# An antibody Fv against a BON domain: reading the interface by substitution

How does an antibody grip a surface that is both oily and charged? The site here, on a BON domain-containing protein from Pseudomonadota, set a helix with hydrophobic side chains beside a strand with free backbone hydrogen-bonding groups, and scattered arginines and aspartates around both. Every structure and binding effect described here was computed, not measured.

The target sequence: MRKIKVAATAAILTTSTLVMAASQGMSPHSSVLEQCASALTTMDIQARLWMANEIPAHRISVTTNGRVVTLAGEVSSKTAQDKAIRIATLARDVDRVIDNLQVTSL

The starting Fv: VH: QVQLVQSGSELKKPGASVKVSCKASGYNFKNHPMNWVRQAPGQGLEWMGWIIPILGKPTYAQGFTGRFVFSLDTSVSTAYLQISSLKAEDTAVYYCARNLSGKGVIDLGTRVMDVWGQGTTVTVSS VL: DIQMTQSPSTLSASVGDRVTITCRASQSISDNLAWYQQKPGKAPKLLIYKASTLQSGVPSRFSGSGSGTEFTLTISSLQPDDFATYYCQQDYRRTATFGQGTKLEIK

Predicted structure:
């Protein structure tokens, strides 16, 4: 039962990212293939953030534009911030990670 | 102030090893890849590769995949270059240099070196 | 491998001269080119990146241009402090290669 709720939550977050990327698929700055790749990169990073226990993934937004990933939102510690950045940096086809995370007590 | 301070010059015999340190200060060490650059006497600059502190992962340029090892100690914001089985042709000045990056940005896609250490001369002679 | 060829190898000039140094890449690197200045016994200093962007603190008499395979560094009015060796460097697709260098000497 709890595993089903966790899986449903992850699927909902992943689906929202894919829908947002698809709605922007006609951007003048991106090809359709680049927007699909960006959506897959975002989905991968979000899933990995969500599976990391020390990271409040629901408070982190991930945006991918081409090979640039932006992390924004809130984390509970510098250690959590560093882990989130590492997860994004390890993703395939990432050239830059922009860290807009704020460290706050949660 | 952003600064890279390297260890002092070394005089070594062939077959020995050397470990050059590069201590960073004035910036977030984990956010900037660290490059190593070699300059033999009277010669130009040669990129040896880099190491990404947030990953701890070195990448070596062609020709530097054997006796050269990059490492880090993030607790003291220090990068290291170790050269084993020293040869006479390893005589050079070795520089550490950090990647240019924006505030809050980790840039893996470019190799623009905005801050350089003072250089460490390694001399290998009989 | 991307090879970088600078010309000339040595350039003699006087204070006040306009100086141009050329760098050619063996394949297109778009605008992924940086220029460095090195004085004897000193570490290199970044002058220009992205072919034409001036690094903070670099005098405006330095300028860069070019894209693709051919790039230039221009010093509009040479000063005594500008006598040094200049290197171009490509940073295309996670690699880096320096040119051979151009030594700028007082005439």
């Amino acid at each position: 039962m709890r595993k089903i709720k966790v899986a449903a939550t992850a699927a909902i977050l992943t689906t929202s990212t894919l829908v947002m990327a698809a709605s922007q698929g006609m951007s003048p700055h991106s090809s359709v293939l680049e927007q699909c790749a960006s959506a897959l990169t975002t989905m991968d990073i979000q899933a990995r953030l969500w599976m990391a226990n020390e990271i409040p993934a629901h408070r982190i937004s991930v945006t991918t534009n081409g090979r640039v990933v932006t992390l924004a939102g809130e984390v509970s510690s510098k250690t959590a911030q560093d882990k989130a950045i590492r997860i994004a940096t390890l993703a395939r086809d990432v050239d830059r990670v922009i860290d807009n995370l704020q460290v706050t007590s949660l | 102030q952003v600064q890279l301070v390297q260890s002092g010059s070394e005089l070594k015999k062939p077959g020995a090893s050397v470990k050059v340190s590069c201590k960073a200060s004035g910036y977030n060490f984990k956010n900037h890849p660290m490059n190593w650059v070699r300059q033999a006497p009277g010669q130009g600059l040669e990129w040896m590769g880099w190491i990404i502190p947030i990953l701890g992962k070195p990448t070596y340029a062609q020709g530097f995949t054997g006796r050269f090892v990059f490492s880090l100690d993030t607790s003291v914001s220090t990068a290291y270059l170790q050269i084993s089985s020293l040869k006479a042709e390893d005589t050079a000045v070795y520089y550490c240099a950090r990647n240019l990056s924006g505030k809050g940005v980790i840039d893996l896609g470019t190799r623009v070196m905005d801050v350089w250490g003072q250089g460490t001369t390694v001399t290998v002679s009989s | 491998d991307i090879q970088m060829t600078q010309s000339p190898s040595t350039l003699s000039a006087s204070v006040g001269d306009r100086v141009t140094i050329t760098c050619r890449a063996s394949q297109s690197i778009s605008d992924n080119l940086a220029w460095y200045q090195q004085k004897p016994g000193k570490a290199p200093k970044l002058l220009i990146y992205k072919a034409s962007t001036l690094q903070s603190g670099v005098p405006s008499r330095f300028s860069g241009s070019g894209s693709g395979t051919e790039f230039t560094l221009t010093i509009s009015s040479l000063q005594p402090d500008d006598f040094a060796t200049y290197y171009c460097q490509q940073d295309y697709r996670r690699t880096a290669t320096f040119g051979q260098g151009t030594k700028l000497e007082i005439k």

Numbering runs sequentially along each chain, not by an antibody scheme. Binder residues are marked heavy or light, and the others belong to the target.

In the starting model, heavy CDR-H2 lay against the target helix at Asp82, Arg86, Thr89 and Leu90, with heavy Lys30 forming a salt bridge to Asp82. Heavy CDR-H3 ran along the target's strand edge from Asp95 to Asp99, and light Arg94 reached Val94 and Asp95 in the adjoining loop. Each variant was built on the best design so far, the incumbent, and compared with it.

## 1. Heavy L55H, G104A and I106S

For the variant with heavy L55H, G104A and I106S, predicted affinity fell far below the incumbent's. Heavy Leu55 had rested on the target's Arg86, Thr89 and Leu90, and heavy Ile106 on Ile85, while the backbones of heavy Gly104 and Ile106 bonded to Asp99 and Val97. The variant could not be placed reliably. Polar side chains at two hydrophobic contacts were a plausible cause, though the alanine could not be cleared.

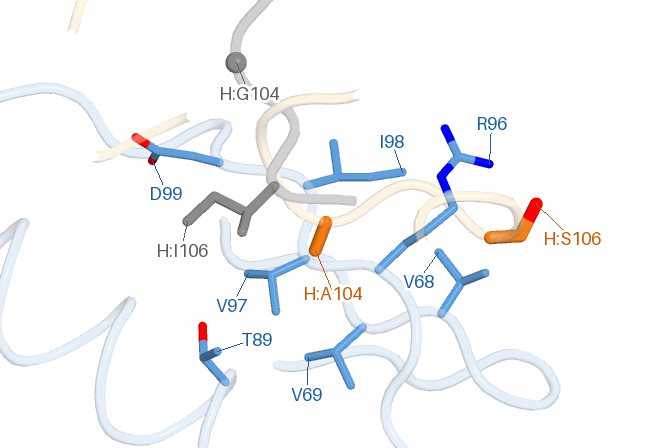
Heavy I106S and G104A laid onto the earlier pose near target Thr89, Val97 and Asp99, with old side chains gray, new ones orange and target residues blue. Dashes in these pictures mark polar contacts in a single prediction; some don't hold up in repeat predictions, and the text doesn't count them.

## 2. Heavy L55I and D107A

With heavy L55I and D107A, the variant was a weaker predicted binder than the incumbent. Heavy Ile55 kept Thr89 and Leu90, and met Arg86 through a backbone hydrogen bond in place of packing. Heavy Asp107 had formed a salt bridge with the target's Arg96, whereas alanine only grazed Asp95 and Arg96. Light Arg94 also lost its salt bridge to Asp95, and heavy Ile54 shifted its packing from Arg86 to Ile85. The broken charge pairs seemed the likeliest cost.

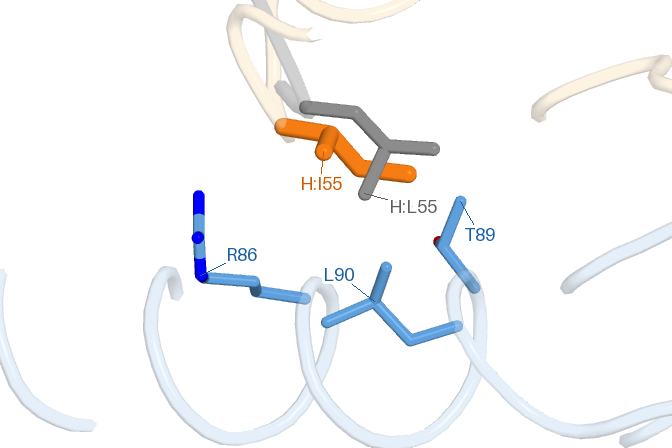
Heavy L55I beside target Arg86, Thr89 and Leu90.

## 3. Heavy I54T, I106L and L108Y

Next came heavy I54T, I106L and L108Y: likely a far poorer binder than the incumbent. All three original side chains had touched the target helix, heavy Ile54 at Asp82, Arg86 and Thr89, heavy Ile106 at Ile85, and heavy Leu108 at Thr89. No dependable complex emerged. Threonine offered less hydrocarbon, leucine moved a branch point and tyrosine added bulk, so any of them might have spoiled the fit.

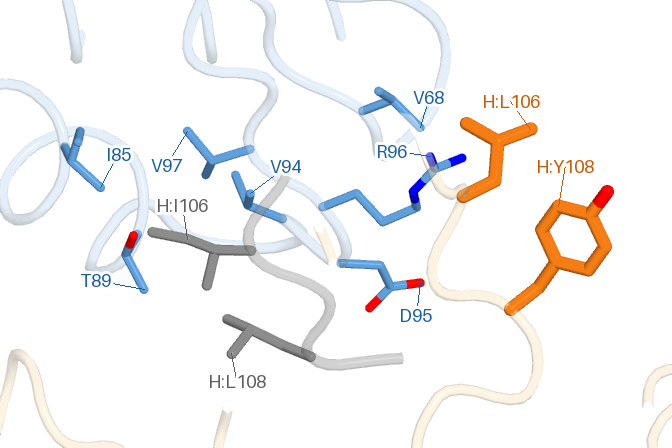
Heavy L108Y and I106L laid onto the earlier pose near target Ile85, Thr89, Asp95 and Val97.

## 4. Heavy I54R and L108D

For the binder carrying heavy I54R and L108D, association was predicted to be strongly disfavored relative to the incumbent. Its position on the target was unresolved, but the old contacts suggested why. Arginine replaced an isoleucine lying against the target's Arg86, and aspartate replaced a leucine lying against Asp95. Each risked partly burying a charge beside a like charge.

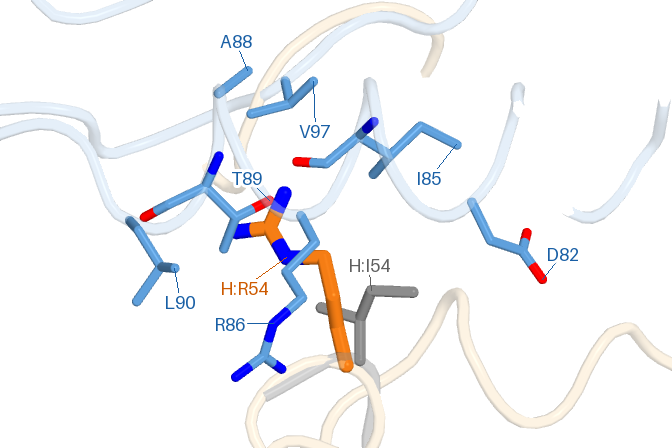
Heavy I54R laid onto the earlier pose near target Asp82, Ile85, Arg86 and Thr89.

## 5. Heavy L55F and V105L

With heavy L55F and V105L, computed affinity dropped far below the incumbent's. Heavy Leu55 had covered the helix around Leu90, and heavy Val105 had leaned on the strand's Arg96. The replacements were still hydrophobic, yet gave no trustworthy binding geometry. Shape probably mattered: phenylalanine is broader, and leucine lacks the beta branch that suits valine to an extended backbone.

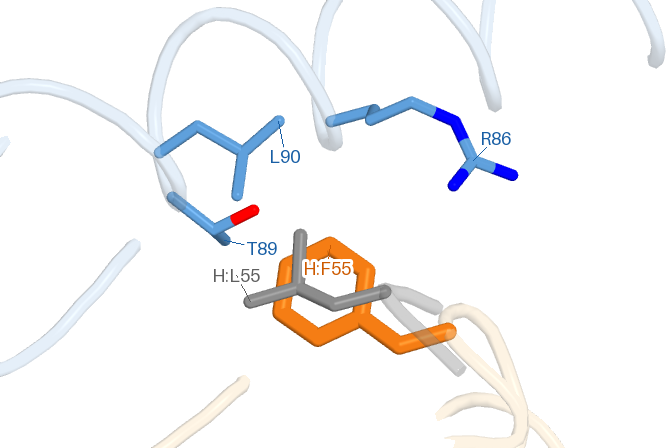
Heavy L55F beside target Arg86, Thr89 and Leu90.

## 6. Heavy I106V

Heavy I106V alone made a weaker binder than the incumbent in the model. Valine kept the backbone hydrogen bond to the target's Val97 but no longer reached Ile85, and heavy Leu55 lost its packing against Arg86. The substitution removed just one carbon. Isoleucine's length apparently let this strand-pairing residue touch the helix as well.

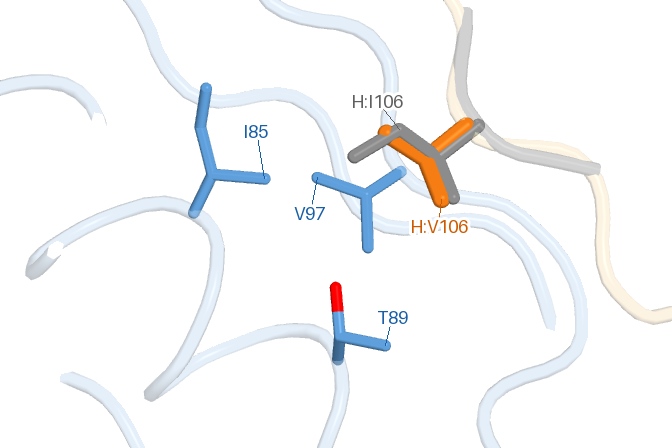
Heavy I106V beside target Ile85, Thr89 and Val97.

## 7. Heavy L55I and G104N, light N32D

Heavy L55I and G104N came with light N32D: likely a better binder than the incumbent. Heavy Asn104 retained glycine's backbone bond to the target's Asp99 and added side-chain packing against it. Heavy Ile55 behaved as in variant 2, and light residue 32, in CDR-L1, made no lasting contact before or after.

The added contact might have helped, but no substitution was isolated. The result also pointed toward D107A as the liability in variant 2. All three substitutions were carried forward.

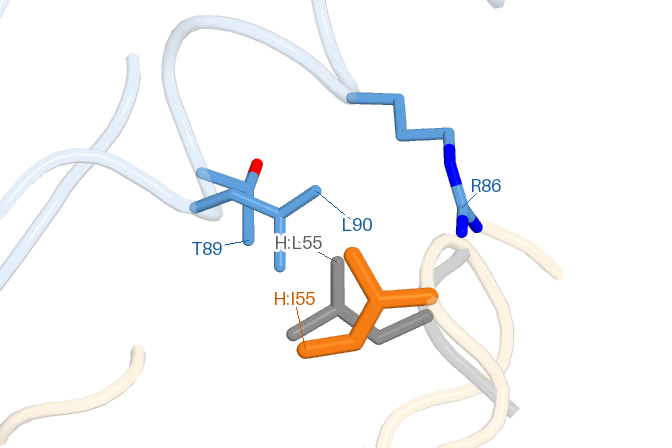
Heavy L55I beside target Arg86, Thr89 and Leu90.

## 8. Heavy I54V, D107L and G109L

For the binder with heavy I54V, D107L and G109L, modelled association was heavily disfavored against the new incumbent. No convincing pose was found. Valine shortened a helix contact, and leucine at heavy 107 removed the charge that paired with the target's Arg96. Heavy Gly109 had bonded to the backbone of Asp95, perhaps in a conformation that a side chain would strain.

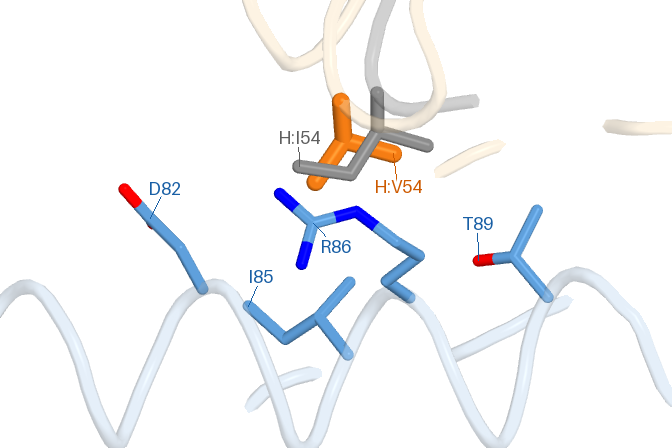
Heavy I54V beside target Asp82, Ile85, Arg86 and Thr89.

## 9. Heavy N31Y and R111V

For the heavy N31Y and R111V variant, predicted affinity rose above the incumbent's. Neither original residue had held a steady contact. Heavy Tyr31 now reached from CDR-H1 to the target's Asp99, packing against it and making a hydrogen bond, as suits a long ring tipped with a hydroxyl. Heavy Ile54 also gained Ile85, while heavy Val111 stayed clear of the target. Tyrosine offered the more visible explanation, though the two were never separated. Both joined the incumbent.

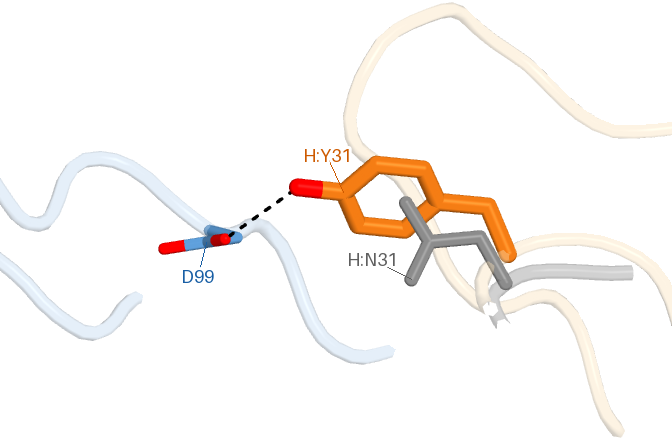
Heavy N31Y beside target Asp99.

## 10. Heavy V105W and I106Y

With heavy V105W and I106Y, the variant was expected to be a much weaker binder than the incumbent. Heavy Val105 had been resting on the target's Arg96 and Ile98, and heavy Ile106 on Ile85. The modelling produced no credible complex. Neighboring aromatic rings were probably too bulky for a segment whose backbone had to approach Val97 closely.

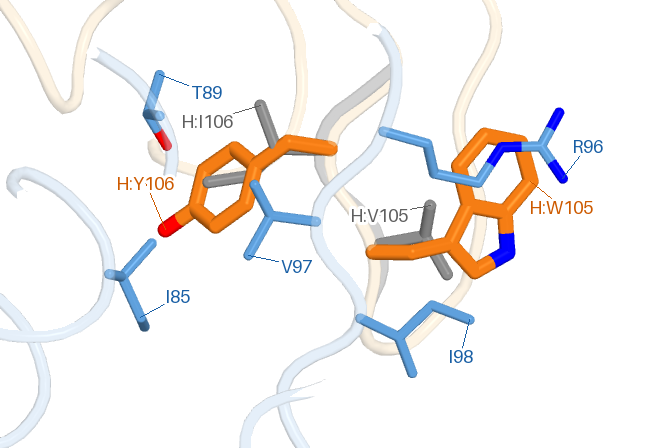
Heavy I106Y and V105W beside target Ile85, Arg96, Val97 and Ile98.

## 11. Light Q55H

Then came light Q55H: likely on par with the incumbent. Neither glutamine nor histidine at this CDR-L2 position engaged the target consistently, which fitted the neutral result. The incumbent kept its glutamine.

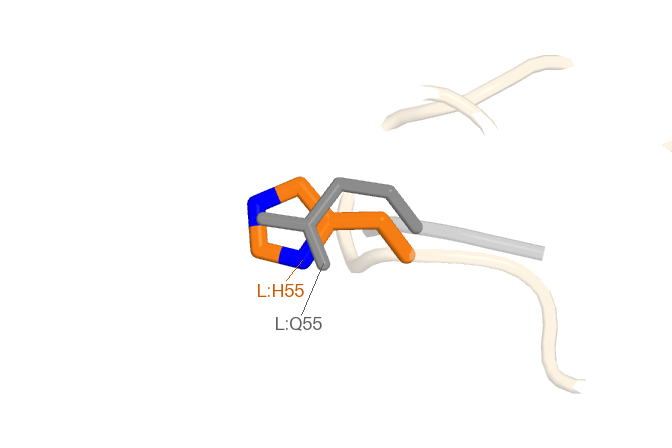
Light Q55H, with no target residue close enough to be drawn.

## 12. Heavy N104L

For the binder carrying heavy N104L, computed association was disfavored relative to the incumbent. The backbone bond to the target's Asp99 survived, but the side-chain packing disappeared. Leucine is close to asparagine in size, so the loss suggested that a polar amide suited this acidic neighbor better than a hydrocarbon did.

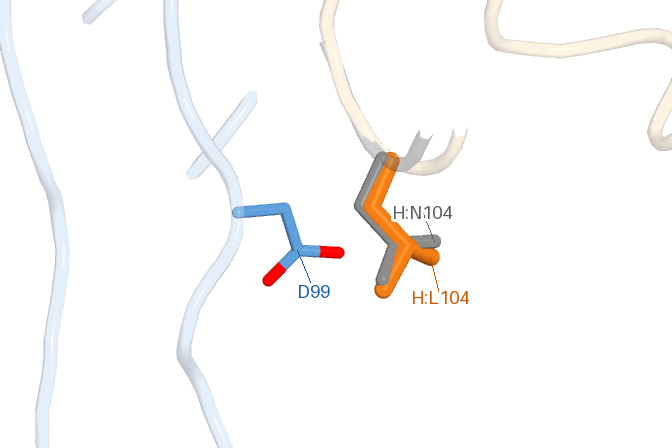
Heavy N104L beside target Asp99, with the old binder laid onto the new pose.

## 13. Heavy N104G, L108P and G109P

With heavy N104G, L108P and G109P, predicted affinity sank well below the incumbent's, a large loss. The bound arrangement could not be established. Heavy Leu108 and Gly109 had both hydrogen-bonded to the backbone of the target's Asp95. Proline has no amide hydrogen and restricts the chain, so the pair probably disrupted that pairing. Glycine at heavy 104 gave up its packing on Asp99, but had been compatible with the starting pose.

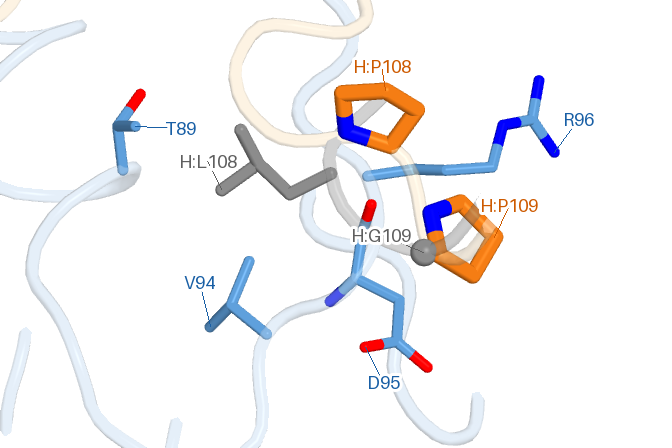
Heavy L108P and G109P laid onto the earlier pose near target Thr89, Val94, Asp95 and Arg96.

## 14. Heavy I54N and N104K

With heavy I54N and N104K, the variant was a weaker predicted binder than the incumbent. Heavy Asn54 kept Ile85 and the backbone hydrogen bond to Arg86, but lost Asp82 and Thr89, while heavy Ile55 stopped packing on Arg86. Heavy Lys104 preserved asparagine's contacts with Asp99 without gaining a salt bridge. Thinner coverage of the helix was the more evident explanation.

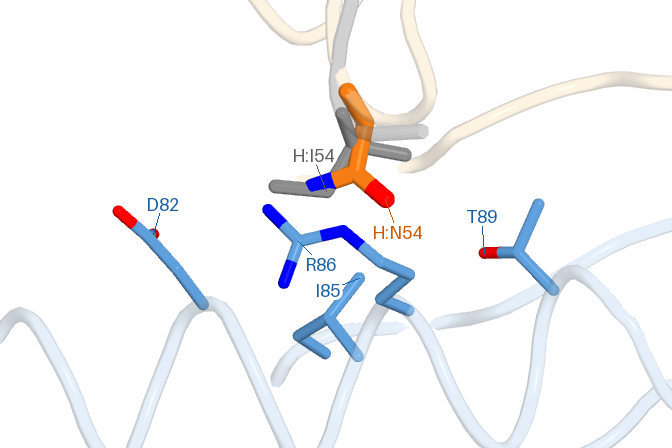
Heavy I54N beside target Asp82, Ile85, Arg86 and Thr89.

## 15. Heavy P33L

Heavy P33L was tried alone: likely a better binder than the incumbent. Neither proline nor leucine at this CDR-H1 position held a contact with the target, so the contacts did not explain the gain. An effect on loop shape or internal packing was possible, but only conjecture. Leucine was carried forward.

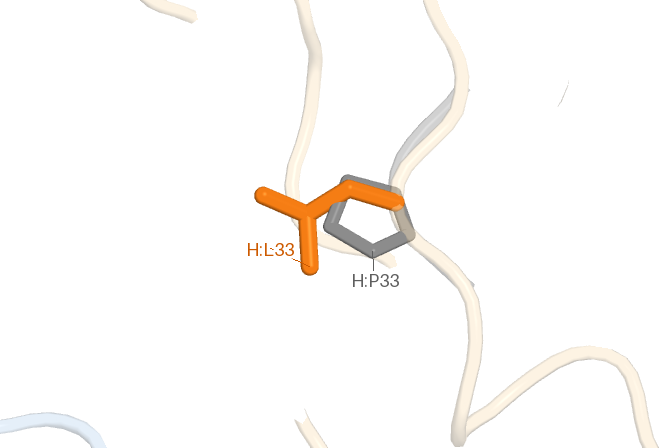
Heavy P33L, with no target residue close enough to be drawn.

## 16. Heavy Y31F, V105L and G109L

For the binder with heavy Y31F, V105L and G109L, predicted association was far less favorable than the incumbent's. Its placement remained uncertain. Phenylalanine lacked the hydroxyl that had presumably bonded to the target's Asp99, and the leucines altered residues lying against Arg96, Ile98 and Asp95. Each leucine substitution had appeared in an earlier large loss, though always in company.

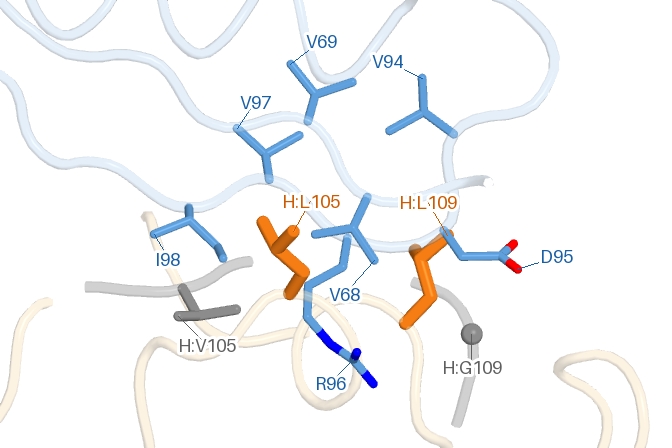
Heavy V105L and G109L laid onto the earlier pose near target Asp95, Arg96, Val97 and Ile98.

## 17. Heavy I52L and light R94M

For the variant with heavy I52L and light R94M, modelled affinity fell far below the incumbent's. Heavy residue 52 only brushed Thr89 either way. Light Arg94, despite sitting near the target's like-charged Arg67, had formed a salt bridge with Asp95 and a hydrogen bond to the Val94 backbone. Methionine kept neither. Heavy Ile54 also lost its packing on Arg86 and Thr89. Removing the arginine probably mattered, although I52L might have disturbed CDR-H2.

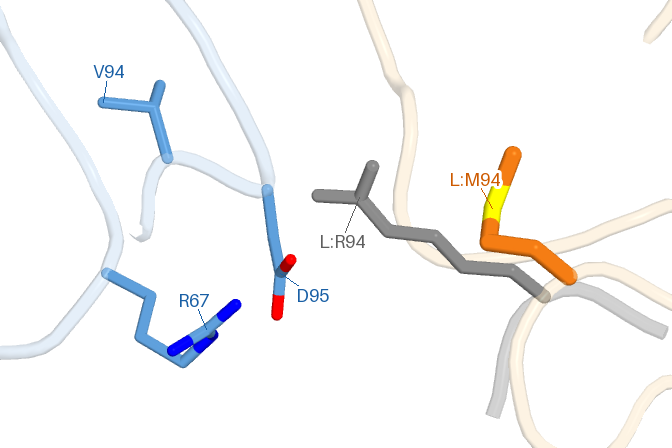
Light R94M beside target Arg67, Val94 and Asp95.

## What this target wanted

The best design was variant 15, carrying heavy N31Y, P33L, L55I, G104N and R111V with light N32D. It was predicted to bind far better than the start, through a confidently modelled interface.

Its sequence: VH: QVQLVQSGSELKKPGASVKVSCKASGYNFKYHLMNWVRQAPGQGLEWMGWIIPIIGKPTYAQGFTGRFVFSLDTSVSTAYLQISSLKAEDTAVYYCARNLSGKNVIDLGTVVMDVWGQGTTVTVSS VL: DIQMTQSPSTLSASVGDRVTITCRASQSISDDLAWYQQKPGKAPKLLIYKASTLQSGVPSRFSGSGSGTEFTLTISSLQPDDFATYYCQQDYRRTATFGQGTKLEIK

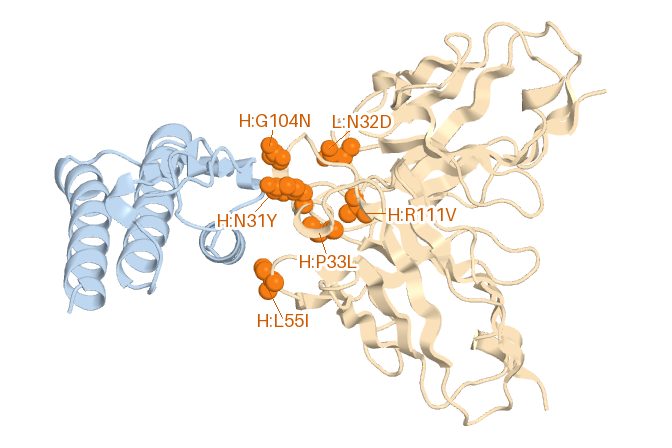
The final complex, with the target pale blue, the binder pale orange and side chains that differ from the start as orange spheres.

The predictions favored a CDR-H3 whose backbone paired with the target's Asp95, Val97 and Asp99, with heavy Val105, Ile106, Leu108 and Gly109 left intact. On the helix, they favored aliphatic side chains: isoleucine at heavy 54 and 106, and isoleucine or leucine at heavy 55, together covering Ile85, Arg86, Thr89 and Leu90.

Around that core, the favored designs matched the target's charges, with heavy Lys30 to Asp82, heavy Asp107 to Arg96 and light Arg94 to Asp95. They surrounded Asp99 with polar partners, heavy Tyr31 and Asn104. Leucine at heavy 33 was also preferred, without an evident contact.

The predictions argued against shortening heavy Ile106 or putting leucine at heavy 104, each tested alone. From combined substitutions, and so less certainly, they warned against polar or charged groups in the hydrophobic core, bulky rings or prolines along the paired strand, and loss of the salt bridges at its edge.